# Designing a minibinder around a tryptophan and a ring of arginines

A tryptophan is the most distinctive feature of this site: a broad, flat aromatic side chain that suits greasy partners. Arginines sit around it, and they favor acidic ones. The target is a 4-vinyl reductase 4VR domain-containing protein from the TACK group of archaea, and the binder is a 63-residue minibinder. Nothing here was measured in a laboratory: the structures and the binding outcomes are all computed.

Target sequence: MERELRVALNVVLACTFGWWRTIALVASRYGLELFESKEWLEVGRGMGLREARGLSELIQGGRSDVERLTEALRSSHWALLEKIKVDVGDREVRFRVYDCTARRALAKWGLEAYRCVDFTASVIEGFLEGLGIEGRAELVYGPPHPPKGELYCEWSIKLKR

Starting binder sequence: MKSKSEEFLDKMLDFVEELEEESDLEVDPDDPDDEQEKELDKMADKFAEFMFELFKKFFGGKL

Computed backbone of the complex, before any changes:
Amino acid sequence: MERELRVALNVVLACTFGWWRTIALVASRYGLELFESKEWLEVGRGMGLREARGLSELIQGGRSDVERLTEALRSSHWALLEKIKVDVGDREVRFRVYDCTARRALAKWGLEAYRCVDFTASVIEGFLEGLGIEGRAELVYGPPHPPKGELYCEWSIKLKR
Amino acid sequence: MKSKSEEFLDKMLDFVEELEEESDLEVDPDDPDDEQEKELDKMADKFAEFMFELFKKFFGGKL
């Protein structure tokens, strides 16, 4: 059990690195414009939706939408792969990413022009849908701005209810 | 009827499951040694090769 979990986590980590290498290969051969397409952003939305649906099954009943979102983010792939902080406000969840593997990979490959935040916004939208939460993600800090210390990006996720 | 994006995700996740079933990769992600980094890099390359072909299949009509 524990060994199998470690192998699965290491595979996910390797696939995360491979993901950014794929972005680099496509960008090198075909440019970055394909990643602006609606169809590509829908891939991001689908990823968030599927992850959040799975996480929703693990969350205890009787929790508010803010609490459910917070718990889901703290159990997400971001929590696994990055250093994150999630803070709860009134109908708002503040999501901060420190020491971001995506930003480090993009810098390594000279791809800072890739707008990772557009894809991430779509992932967060899918995440909200998978939890059945009405809301909107708004970028507070991130690309094209350089990291602020260890802070790579920050999101304000405002819930409608 | 699955969209193009949904089918892309299905195939990507199927491949990740295949990698999990085949792999015995044991790495301390916080402090990997040089051999462990090579093993992670090899798997990352294998994933990237698969994903590049998948990308061409589903999005290559503009390429």

The tryptophan is the target's W40. In the starting model, three phenylalanines of the binder, F8, F55 and F59, packed against it. Most of the site is helical, and the binder covers it with two helices and the loop between them. Helix 1 placed L9 against the target's V43, G46 and M47, and D10 in a salt bridge with R50. In the loop, E26 paired with the target's R3. On helix 2, D45 paired with R21, while F47 packed on C15, G18 and W19.

Each mutant below is compared with the reference, the best design up to that point.

## A44F and L63R

Binder A44, on helix 2, packed on the target's F17. L63, at the binder's C-terminal end, packed on the target's Y30 and L34. The changes put a large aromatic ring at the first position and a positive charge at the second.

The mutant was a much poorer predicted binder, so the reference stayed. The model settled on no reliable placement, which leaves no new contacts to read. A charged arginine probably suits the greasy surface of L34 less well than leucine did, but the pair doesn't show which change did the harm.

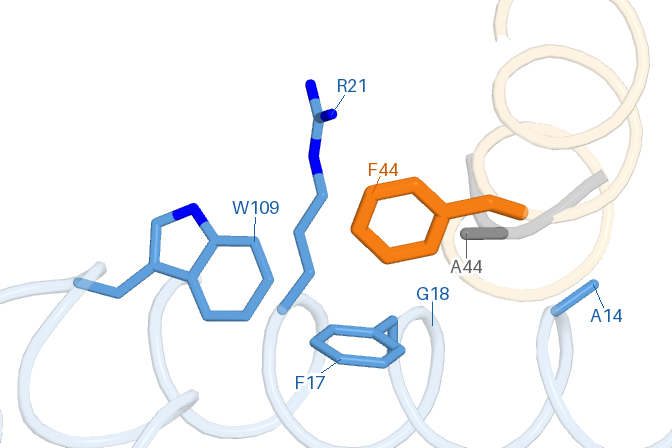
Binder change A44F near the target's A14, F17, G18 and R21, with the old side chain in gray, the new one in orange and target residues in blue. Dashes in these pictures mark polar contacts in a single prediction; only those that persist from model to model count as bonds in the text.

## L9M and E20D

Both positions are on helix 1. Binder L9 packed on the target's V43, G46, M47 and R50, and E20 lay against A8 and V11. Both changes are conservative: one greasy side chain for another, and one acid for a shorter one.

This was a poorer predicted binder, and the reference stayed. M9 kept G46, M47 and R50 but lost V43. D20 kept V11 and lost A8, perhaps because aspartate is shorter. Binder V16 gained packing on C15, which did not make up the difference.

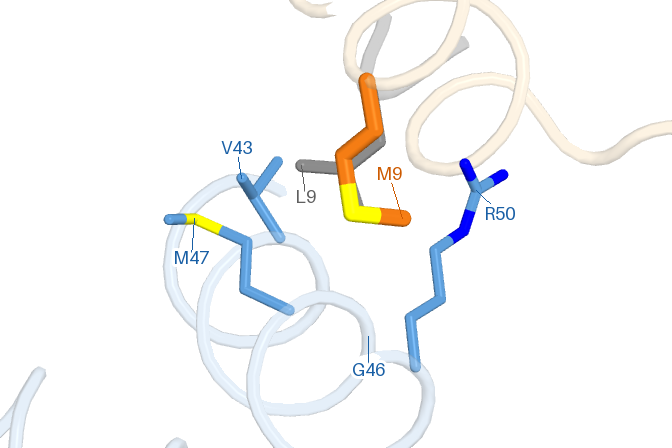
Binder change L9M beside the target's V43, G46, M47 and R50.

## S5K, D24F and E26W

Binder S5, on helix 1, used its side chain to hydrogen-bond the backbone of the target's E39, and it packed on E42 and V43. In the loop, D24 was only marginally close to R3 and V7, while E26 held its salt bridge with R3.

The mutant was a much poorer predicted binder, and the reference stayed. Again the model gave no placement worth interpreting. One plausible contributor is E26W, since tryptophan has no negative charge to offer R3, but three changes came together and none can be singled out.

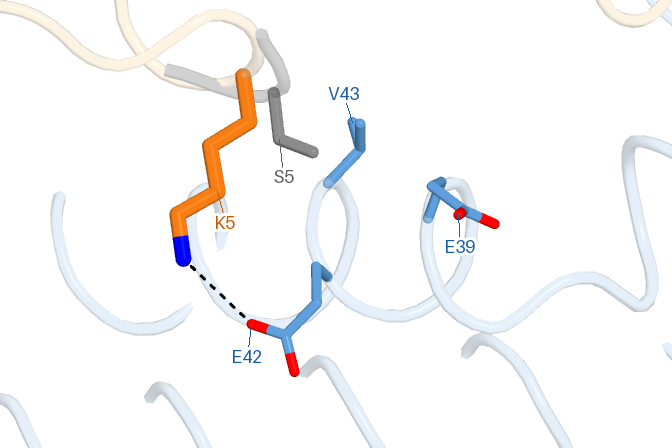
Binder change S5K near the target's E39, E42 and V43.

## V16I, F52V and F55I

Binder V16, on helix 1, sat at the edge of contact with the target's V11 and C15. On helix 2, F52 packed on L25, V26, R29 and Y30, and F55 on V26, L34 and W40. The changes enlarged the first side chain slightly and replaced two aromatic rings with smaller greasy groups.

The result was a much better predicted binder. I16 now packed on C15, V52 on T22 and L25, and I55 on W40 alone. S5 lost its hydrogen bond to E39's backbone, and L40 gained packing on N10. The contact list is no richer than before, so it doesn't explain the size of the gain; smaller side chains may simply fit better here. All three changes carried forward into the new reference.

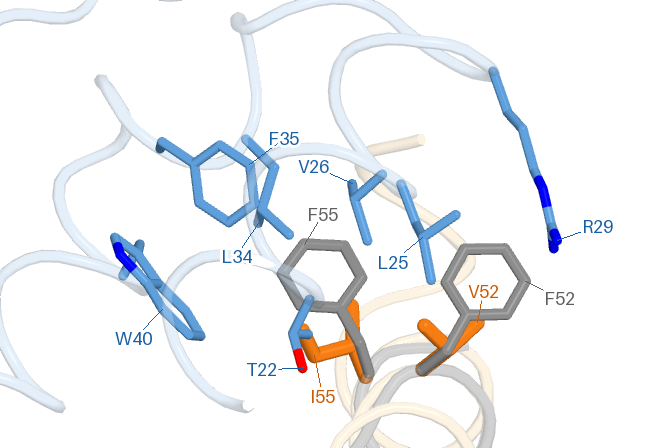
Binder changes F55I and F52V near the target's T22, L25, V26 and W40.

## P29Q and V52A

Binder P29, in the loop, lay at the fringe of the target's L9 and L13. The newly placed V52 packed on T22 and L25.

This mutant was a poorer predicted binder, and the reference stayed. Q29 came only marginally near R6, and A52 kept L25 but lost T22. Binder E49 and E53 each formed a new salt bridge with R29, yet the outcome still fell. Alanine's smaller greasy surface is a likely part of the reason.

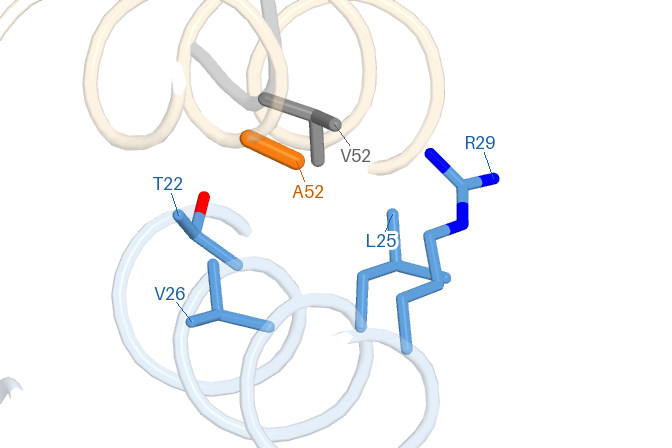
Binder change V52A near the target's T22, L25, V26 and R29.

## I16W and A44I

Binder I16 packed on the target's C15, and A44 on A14 and F17. Both changes add greasy bulk, one on each helix.

As a predicted binder, the mutant was about level with the reference, which stayed. W16 packed on V12 as well as C15, and I44 kept both of its partners. Elsewhere, L40 lost N10 and A48 lost G18. These gains and losses may roughly cancel.

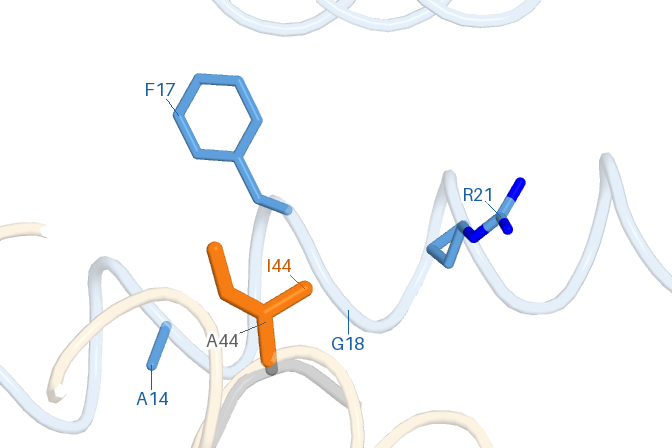
Binder change A44I near the target's A14, F17, G18 and R21.

## M51H and L63N

Binder M51, on helix 2, packed on the target's W19 and T22, and L63 on Y30 and L34. Both changes swap a greasy side chain for a polar one.

The mutant was a poorer predicted binder, and the reference stayed. H51 kept only a marginal approach to T22, and N63 held no lasting contact. S5 recovered its hydrogen bond to E39's backbone, but E6 lost the one its own backbone made to R50. Polar groups are probably a weaker match for these largely greasy partners.

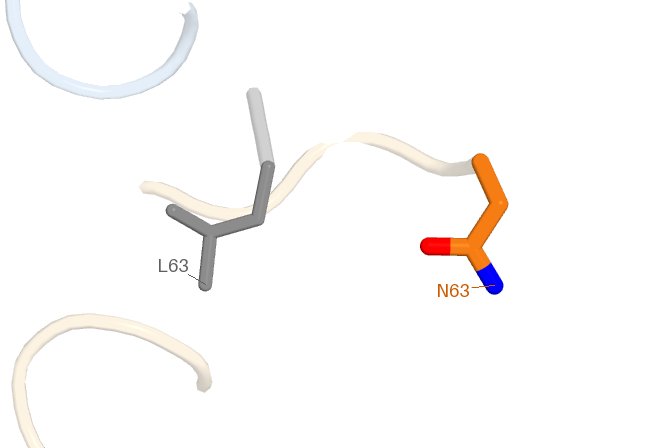
Binder change L63N, with the old binder laid onto the new pose and no target residue close enough to be drawn.

## E6D, A44S and M51V

Binder E6, on helix 1, hydrogen-bonded the target's R50 through its backbone. A44 packed on A14 and F17, and M51 on W19 and T22.

The predicted binding was essentially unchanged, and the reference stayed. D6 kept the backbone hydrogen bond and added a salt bridge with R50. S44 hydrogen-bonded the backbone of A14 and still packed on F17. V51 kept T22 but lost W19, perhaps because valine is smaller, and this may have offset the gains.

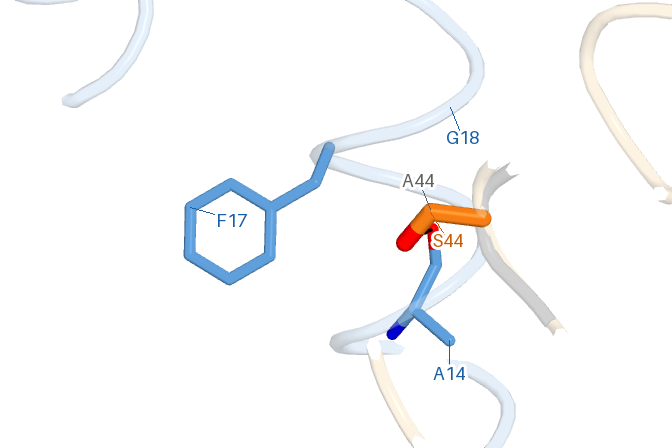
Binder change A44S near the target's A14, F17 and G18.

## F8K, E20G and E26L

Binder F8, on helix 1, packed on the target's W40 and V43. E20 packed on V11, and E26 held its salt bridge with R3.

This was a much poorer predicted binder, and the reference stayed. The binder moved on the target. K8 found no stable partner, G20 made a backbone hydrogen bond to N10, and L26 packed on L9. S5 lost its packing, and E6 its hydrogen bond to R50. Leucine's lack of charge opposite R3 may have contributed, though the share of each change is unknown.

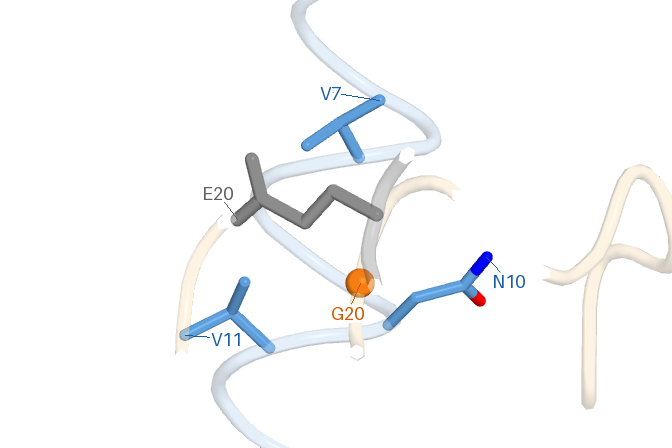
Binder change E20G near the target's V7, N10 and V11, with the old binder laid onto the new pose.

## A44T, D45P and A48L

All three positions are on helix 2. Binder A44 packed on the target's A14 and F17, D45 made a salt bridge with R21, and A48 packed on G18 and R21.

The mutant was a much poorer predicted binder, and the reference stayed. T44 lost F17, P45 made no lasting contact, and L48 exchanged G18 for L25. Farther away, M12 lost W19. Proline generally fits badly inside a helix, so D45P is a reasonable suspect, but not an isolated one.

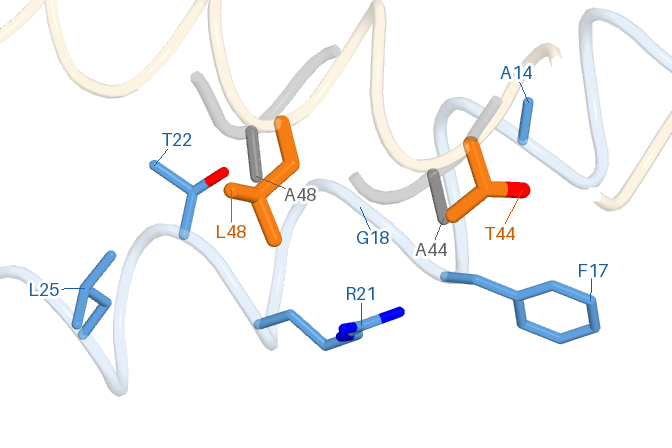
Binder changes A48L and A44T near the target's A14, F17, G18, R21 and L25.

## M43V and A48V

Binder M43 packed on the target's V11 and A14, and its helix 2 neighbor A48 on G18 and R21.

The two designs were close to equal as predicted binders, and the reference stayed. V43 kept A14 but lost V11, while V48 kept both partners. V52 lost T22 and L25, and E20 gained A8. Both new side chains are still greasy, which may be why the changes were tolerated.

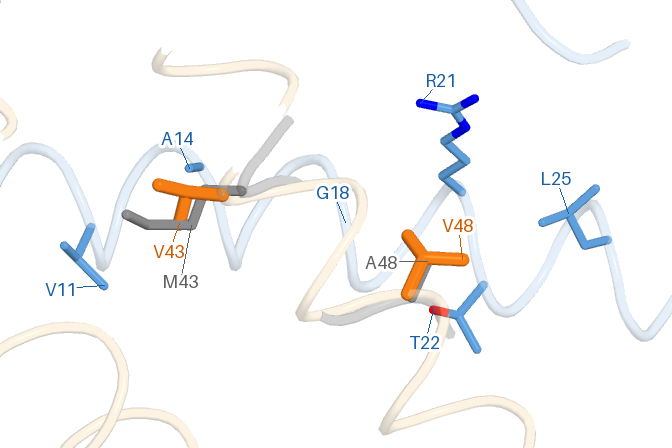
Binder changes A48V and M43V near the target's V11, A14, G18 and R21.

## F8I and P29A

Binder F8 packed on the target's W40 and V43, and P29 lay at the fringe of L9 and L13.

There was no clear difference in predicted binding, and the reference stayed. I8 had no lasting contact, and A29 was only marginally near N10 and L13. Binder D41 gained a salt bridge with K108, while F59 lost its packing on E39. The contacts don't explain why losing F8's ring cost so little.

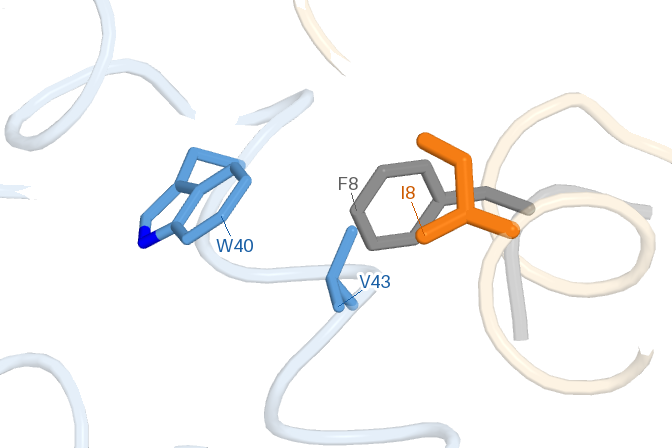
Binder change F8I near the target's W40 and V43.

## L19W, E26Y and A44L

Binder L19, on helix 1, was marginally close to the target's V11 and C15. E26 held its salt bridge with R3, and A44 packed on A14 and F17.

The mutant was a poorer predicted binder, and the reference stayed. The binder's new W19 packed on V11, A14 and C15. Y26 packed on and hydrogen-bonded R6 but gave up R3, and L44 kept F17, lost A14 and reached G18 and R21. Tyrosine's missing negative charge may have mattered more than the added packing.

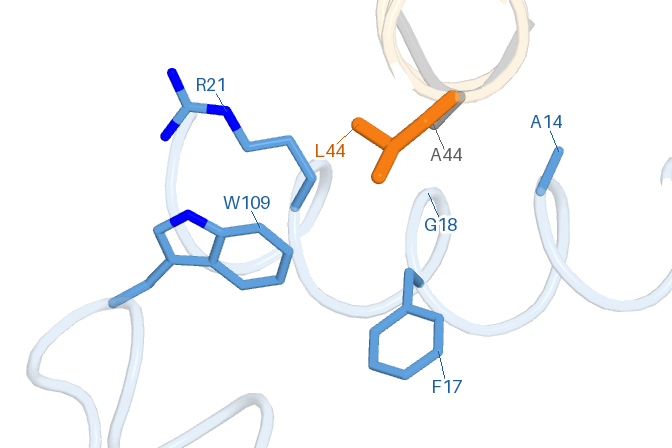
Binder change A44L near the target's A14, F17, G18 and R21.

## E26D and V27F

These are neighbors in the binder's loop. E26 made its salt bridge with the target's R3, and V27 packed on N10.

This was a better predicted binder. D26 formed salt bridges with both R3 and R6. F27 still packed on N10 and made a backbone hydrogen bond to it. P29 gained packing on M1, and E20 on A8. Keeping a negative charge between two arginines is a likely help, though V27F came with it and its share is unknown. Both changes joined the reference.

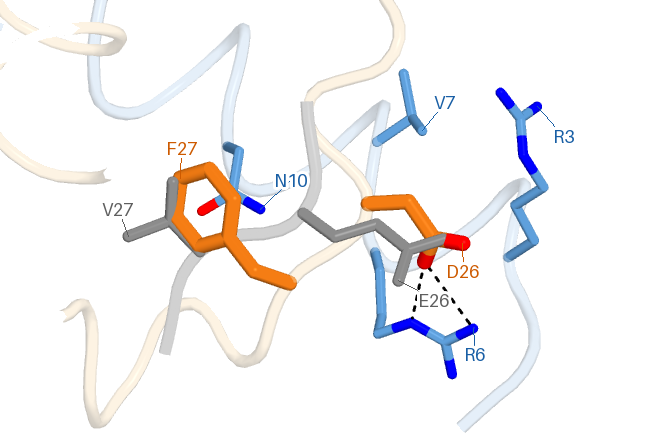
Binder changes E26D and V27F near the target's R3, R6, V7 and N10.

## E20I, P29V and K62L

Binder E20 packed on the target's A8 and V11, and P29 on M1 and L9. K62, near the end of helix 2, packed on L34 and E39 and made a salt bridge with E39.

The mutant matched the reference as a predicted binder, and the reference stayed. I20 kept both partners. V29 lost M1 but gained N10 and L13. L62 kept its packing without the salt bridge, so the greasy contact may make up for the lost charge.

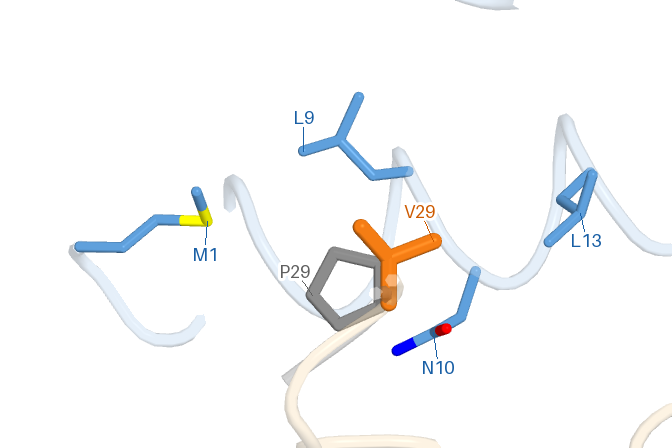
Binder change P29V near the target's M1, L9, N10 and L13.

## A44S and K62L

Binder A44 packed on the target's F17, and K62 again packed on L34 and E39, with its salt bridge to E39.

Predicted binding held steady, and the reference stayed. S44 hydrogen-bonded the backbone of A14 but lost F17, and L62 kept its packing. D45 lost its salt bridge with R21, while V52 gained T22. The new hydrogen bond may offset some of what was lost.

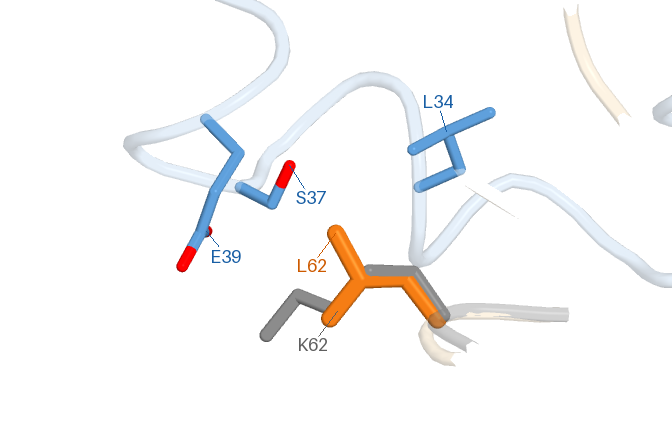
Binder change K62L near the target's L34, S37 and E39.

## The best design

The best design carries V16I, F52V, F55I, E26D and V27F, and is a much better predicted binder than the start.

Final binder sequence: MKSKSEEFLDKMLDFIEELEEESDLDFDPDDPDDEQEKELDKMADKFAEFMVELIKKFFGGKL

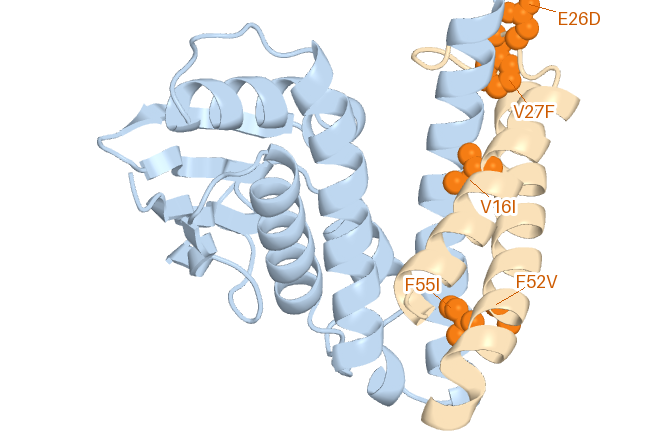
The whole final complex, with the target in pale blue, the binder in pale orange and the side chains that differ from the start as orange spheres.

## What this target wants from a binder

The predictions favor an acid at binder position 26, facing the target's R3 and R6. Aspartate was part of a gain, while tryptophan, leucine and tyrosine each appeared in a poorer mutant, though always with other changes.

Along helix 2, they favor greasy side chains of moderate size. Valine at 52 and isoleucine at 55 arrived together in the largest gain, and trimming 52 to alanine was part of a loss. Position 51 tolerated valine, but histidine there came with a poorer result. Position 63 looks best left as leucine, since arginine and asparagine both accompanied losses.

Position 44, near the target's A14 and F17, accepted serine and isoleucine. Phenylalanine, threonine and leucine appeared only in poorer mutants, so size alone doesn't settle what fits. Position 62 tolerated leucine in place of lysine twice.

On helix 1, leucine at 9 is the safer choice against V43 and M47. Position 8 accepted isoleucine, but lysine came with a large loss. D10 against R50, F47 against W19 and F59 against W40 also look important from their contacts, but were never varied. Above all, avoid dropping the acid at 26, putting polar or charged groups where the target is greasy, and placing proline within helix 2.